Tuning a minibinder against an archaeal Roadblock/LAMTOR2 protein

The target is a Roadblock/LAMTOR2 domain-containing protein from Archaea. Its site is an exposed beta strand, flanked by a loop and a helix.

Target sequence: MSQSVLDGLCSARQDVVGVALLGADGLPLASSGPRASEARHAAAEAMNMLEPGHRMTLEAEQGWAIAERFEGGQLLLALTEASPNLGGLLAEVRRCCERLAR

Starting 84-residue minibinder: DEVLDIVFVFRLDGEQHVVPIEADPAEGSVIVPVRVDDETIELSATWTIDARGRLDITKRARNITGSRPVDFDPGSSATLREAQ

A binder strand, residues 54 to 63, pairs with the target's backbone along R55, T57 and E59, and the binder loop that follows reaches toward the helix. Every structure and effect here is computed rather than measured, with outcomes reflecting how a model rates the predicted interface. Each trial makes swaps in the incumbent, the best binder so far.

Q: Binder K59 touches target M56 and L58, while binder D71 rests against target Q62. What do K59Q and D71Q do?

A: They are predicted to strengthen binding, and both are kept. Binder Q59 retains its backbone pairing but leaves target M56, and binder Q71 only grazes the target. These lighter contacts don't explain the gain.

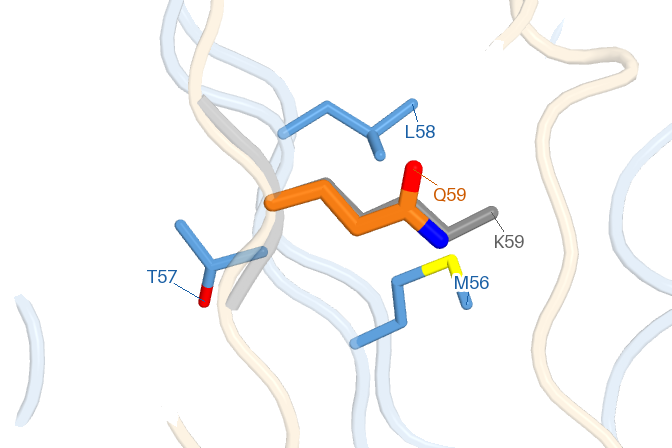
K59Q beside target M56, T57 and L58, with the old side chain gray, the new one orange and target residues blue. In every panel, a dashed line is a polar contact in that particular model; the text follows the consensus of the predictions, so the two can differ.

Q: Binder R54 forms a salt bridge with target E71, and binder G75 brushes target E45 and M49. How do R54H and G75R fare?

A: Predicted affinity rises, making this the incumbent. The histidine lies against target G53 and H54 and hydrogen-bonds to E71. The arginine meets target E45, while binder D73 no longer sits near that acid. Reduced repulsion may contribute.

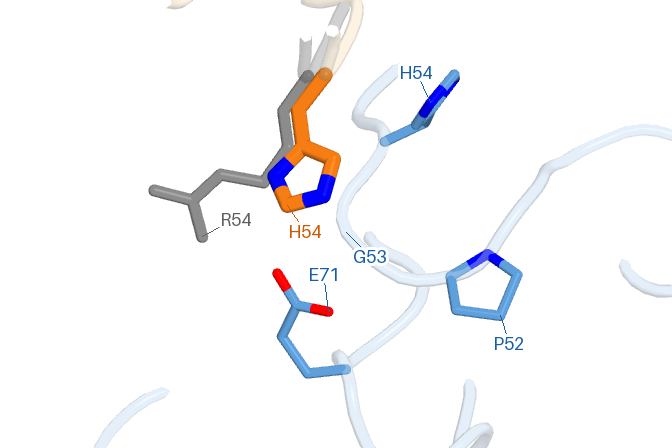
R54H with target P52, G53, H54 and E71.

Q: Binder R60 pairs its charge with target E59, and binder R75 touches target E45. What follows from R60K and R75E?

A: The variant is predicted to bind worse and is dropped. Lysine misses the salt bridge, glutamate puts a negative charge beside target E45, and binder P74 loses contact with that residue. Either swap could suit these acids poorly.

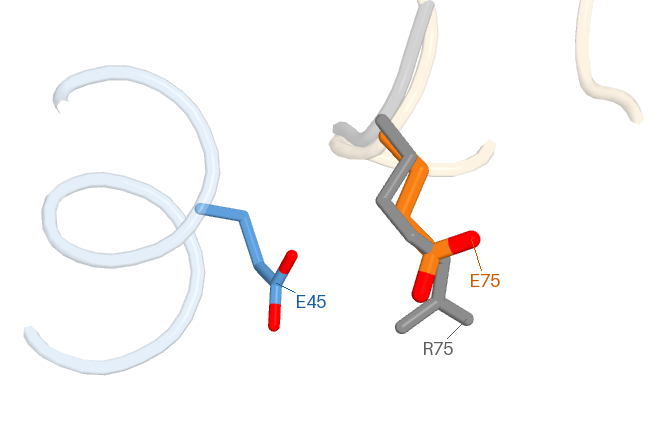
R75E beside target E45.

Q: Binder P69 leans on target Q62, and binder V70 makes backbone hydrogen bonds with target E61 and Q62. What about P69H and V70K?

A: Predicted affinity falls sharply, so the incumbent stays. Histidine finds no lasting contact, and lysine only skims target Q62, with the backbone bonds gone. The original pair may hold this loop in shape.

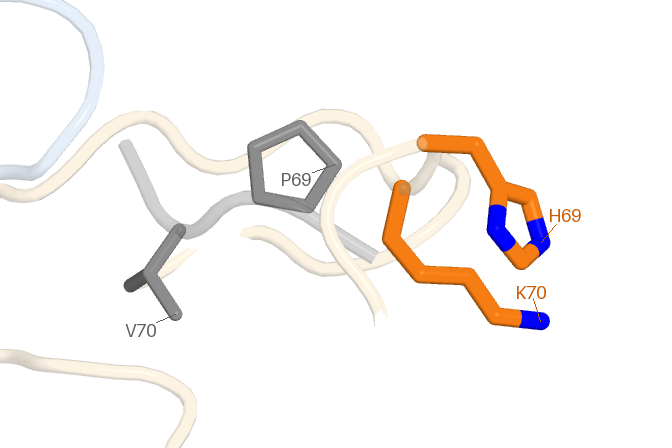
V70K and P69H, with the old binder laid onto the new pose and no target residue near enough to draw.

Q: Binder N63 has a backbone hydrogen bond to target E61, and binder P74 meets target A42 and E45. Do N63Q and P74A change things?

A: Predicted binding is about the same, and neither is kept. Glutamine loses the bond and alanine reaches only target A42, suggesting that the lost contacts are dispensable.

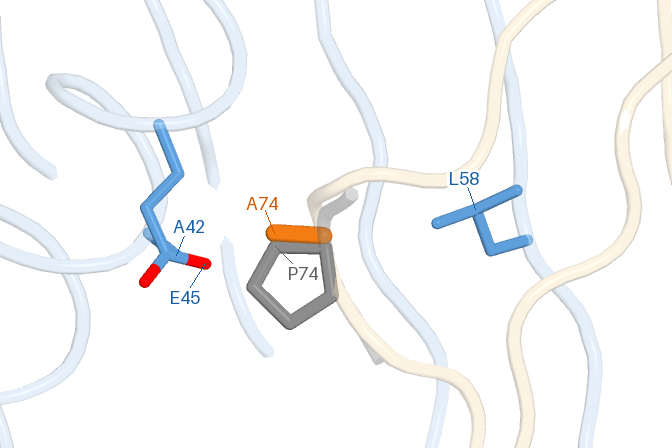
P74A with target A42, E45 and L58.

Q: Binder A61 pairs with the backbone of target E59, and binder R62 touches target E61. What happens with A61T and R62A?

A: This variant is far less likely to bind, by the model, and is discarded. It cannot be placed reliably on the target, so no contacts reveal which swap matters.

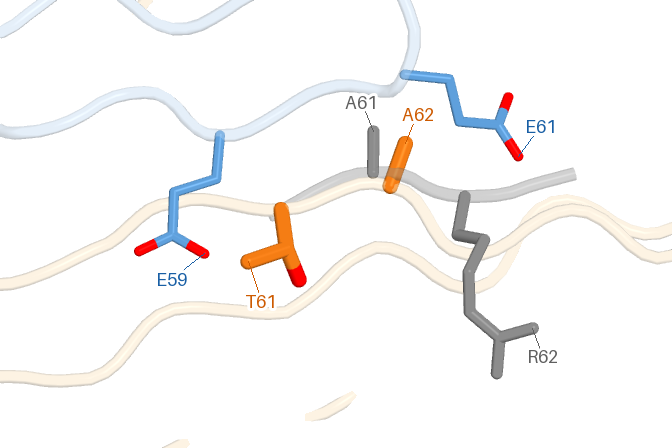
A61T and R62A laid onto the earlier design's pose, near target E59 and E61.

Q: Binder Q71 sits against target Q62, and binder R75 against target E45. How do Q71V and R75I compare?

A: Predicted affinity is essentially unchanged, and the incumbent remains. Both hydrophobic replacements keep the same partners, though binder D73 approaches target E45 again. A positive charge at binder position 75 appears optional.

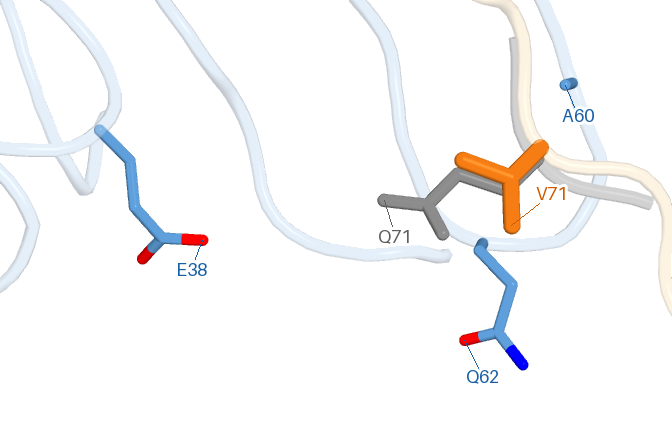
Q71V with target E38, A60 and Q62.

Q: Binder V70 bonds to the target loop through its backbone, while binder A78 hardly reaches target M49 and M56. What do V70R and A78Y bring?

A: They are predicted to impair binding and are dropped. Tyrosine contacts target L50 and M56 and hydrogen-bonds to target H54. However, arginine finds no stable partner, and its neighbors release target E61 and Q62, which may outweigh those additions.

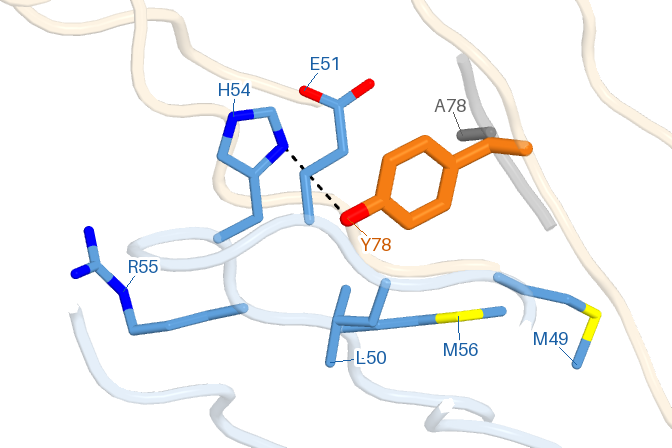
A78Y among target M49, L50, E51, H54, R55 and M56.

Q: Binder D56 makes salt bridges with target R55 and R94, and binder A61 pairs with target E59. What is the effect of D56E and A61I?

A: The pair is predicted to weaken binding greatly and is rejected. The longer acid keeps target R55 but loses R94. Isoleucine preserves its backbone pairing, yet contacts with the target loop thin out. The lost bridge or branching close to the backbone, shared with the earlier threonine, could be responsible.

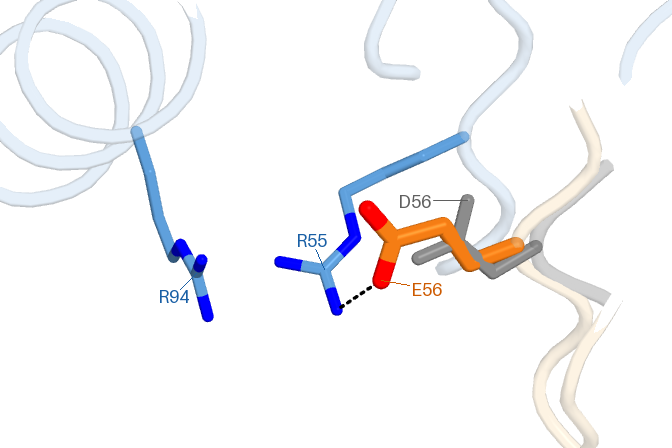
D56E with target R55 and R94.

Q: Binder I57 rests on target M56, and binder R60 bridges to target E59. Where do I57V and R60H lead?

A: Predicted affinity falls, leaving the incumbent in place. Valine keeps isoleucine's contacts, while the mostly neutral histidine loses the salt bridge. That loss echoes R60K, although neither trial isolates it.

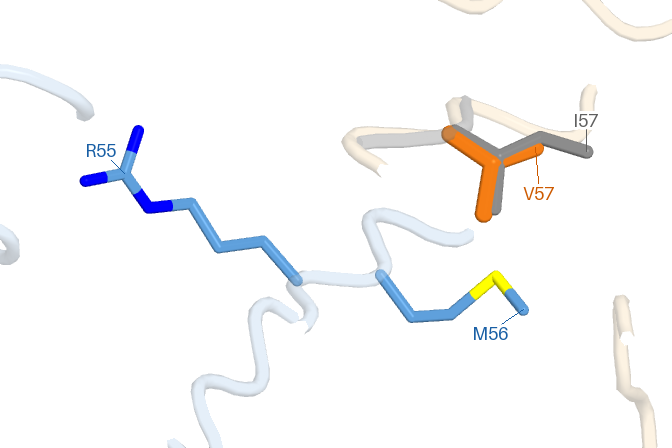
I57V beside target R55 and M56.

Q: Binder R62 lies against target E61, and binder S77 against target M49. What comes of R62N and S77W?

A: By the model, the variant is less likely to bind, and it is set aside. Asparagine scarcely reaches target E61, tryptophan gains no new partner, and binder P74 leaves target E45. Lost charge or awkward bulk may be the cost.

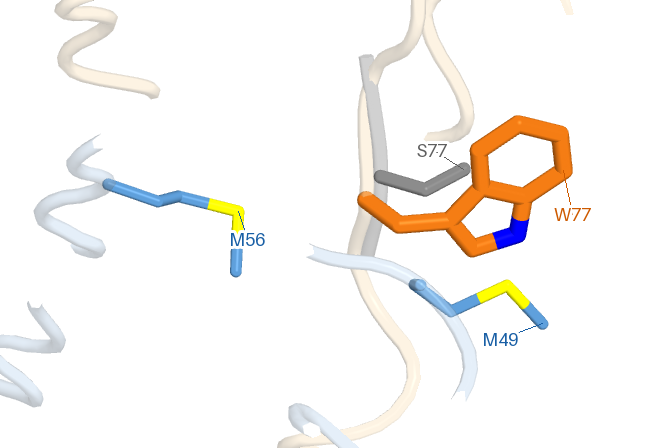
S77W with target M49 and M56.

Q: Binder H54 hydrogen-bonds to target E71, and binder F72 covers target L58, E59 and A60. How do H54N and F72E fare?

A: They are predicted to impair binding severely, and neither is kept. No dependable pose emerges. Putting an acid against hydrophobic target L58 and A60 is a plausible cause.

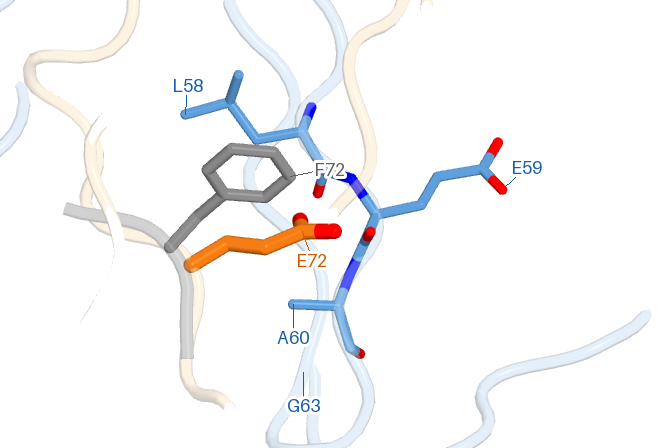
F72E laid onto the earlier design's pose, with target L58, E59, A60 and G63.

Q: Binder I57, N63 and P69 meet target M56, E61 and Q62, respectively. What do I57E, N63K and P69N do together?

A: This design is predicted to bind worse, so the incumbent holds. Each position keeps its partner, but binder residues 63 and 70 each lose a hydrogen bond to target E61. Glutamate may also be a poor neighbor for the target's methionine.

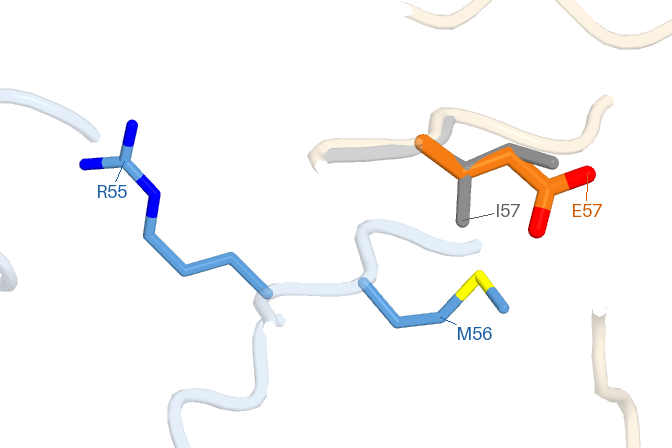
I57E beside target R55 and M56.

Q: Binder H54 still bonds to target E71, and binder F72 lies over target L58 and A60. What if H54N comes with F72W?

A: Predicted binding stays about level, and the swaps are not adopted. Asparagine reproduces histidine's contacts. Tryptophan touches target A42, L58, A60, W64, A65 and L79, and hydrogen-bonds to the G63 backbone. Since H54N is tolerated here, F72E probably drives the earlier collapse.

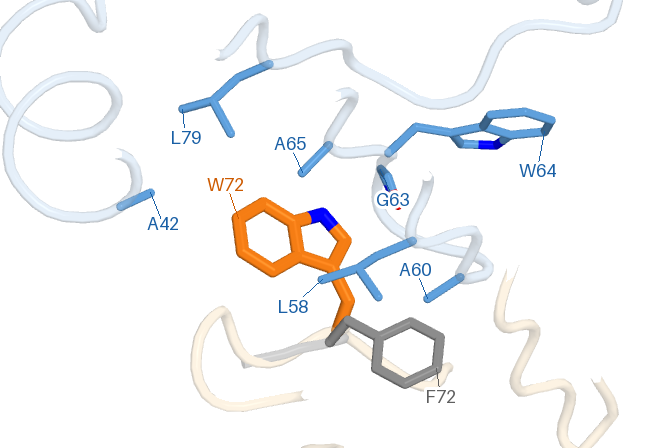
F72W among target A42, L58, A60, G63, W64, A65 and L79.

Q: Binder A61 offers only backbone pairing with target E59. What does A61Y do alone?

A: It is predicted to improve binding and joins the incumbent. Tyrosine keeps the pairing and settles against target L58. Covering that hydrophobic side chain apparently outweighs the loss of some backbone bonds from binder N63 and V70 to the target loop.

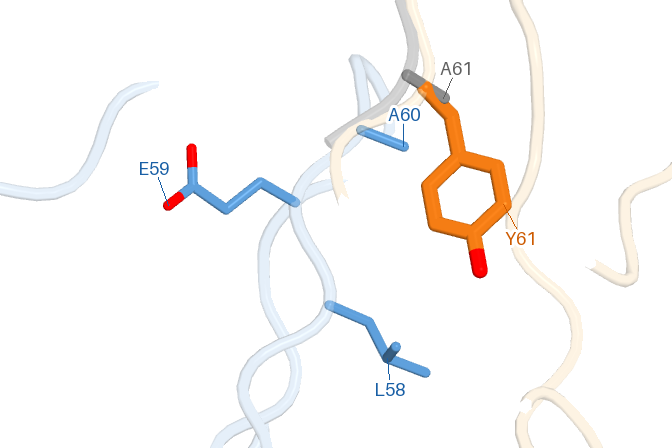
A61Y with target L58, E59 and A60.

Q: Binder L55 touches target H54, while binder Q59 and Y61 touch target L58. What about L55I, Q59V and Y61F?

A: The variant is predicted to bind better, and all three carry forward. Isoleucine adds a backbone hydrogen bond to target H54, valine contacts target M56 and L58, and phenylalanine spans target L58 and A60. Together they probably match this hydrophobic face more closely, although binder S76 leaves target L58 and binder D73 nears target E45.

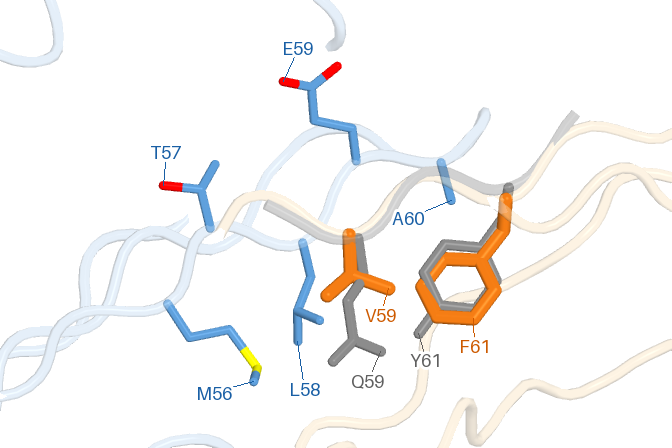
Q59V and Y61F along target M56, T57, L58, E59 and A60.

Q: Binder V70 retains a backbone hydrogen bond to target E61, and binder A78 grazes target M56. What follows from V70Y and A78L?

A: Predicted affinity falls steeply, and the swaps are discarded. With no reliable pose, contacts cannot explain why. Every trial replacing binder V70 loses ground, though always alongside another swap.

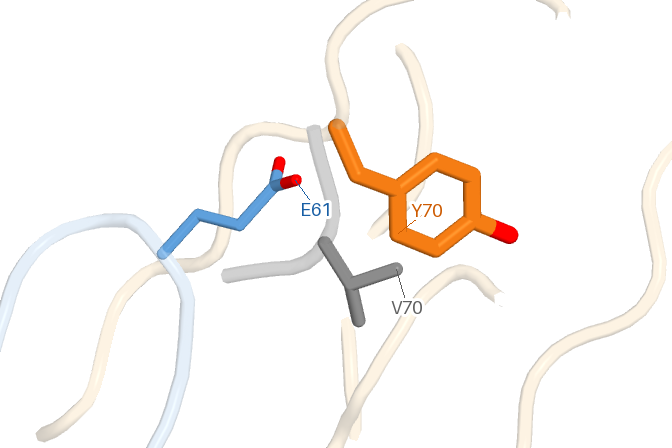
V70Y laid onto the earlier design's pose, near target E61.

The best design carries R54H, L55I, K59V, A61F, D71Q and G75R. It is predicted to bind far better than the start, with a confidently modelled interface.

Final sequence: DEVLDIVFVFRLDGEQHVVPIEADPAEGSVIVPVRVDDETIELSATWTIDARGHIDITVRFRNITGSRPVQFDPRSSATLREAQ

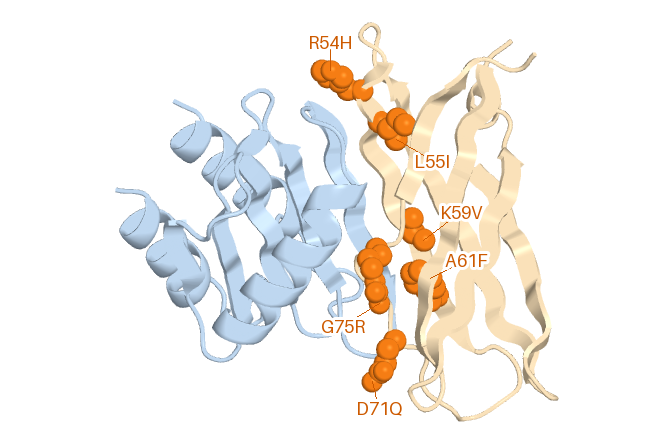
The final complex, with the target pale blue, the binder pale orange and side chains that differ from the start as orange spheres.

The predictions favor a binder strand paired with target R55, T57 and E59, carrying hydrophobic side chains at binder positions 55, 57, 59 and 61 over target H54, M56, L58 and A60. An aromatic ring at binder 61 has the most direct support, and either phenylalanine or tryptophan suits 72. On the strand's other face, they favor complementary charges: binder D56 against target R55, and binder R60 against target E59. Binder 54 suits a hydrogen-bonding partner for target E71, while binder 71 and 75 are permissive.

The cautions come from combined swaps and are less certain. In the binder, the predictions favor keeping V70 and R62, and avoiding acids at 57, 72 and 75 and threonine or isoleucine at 61.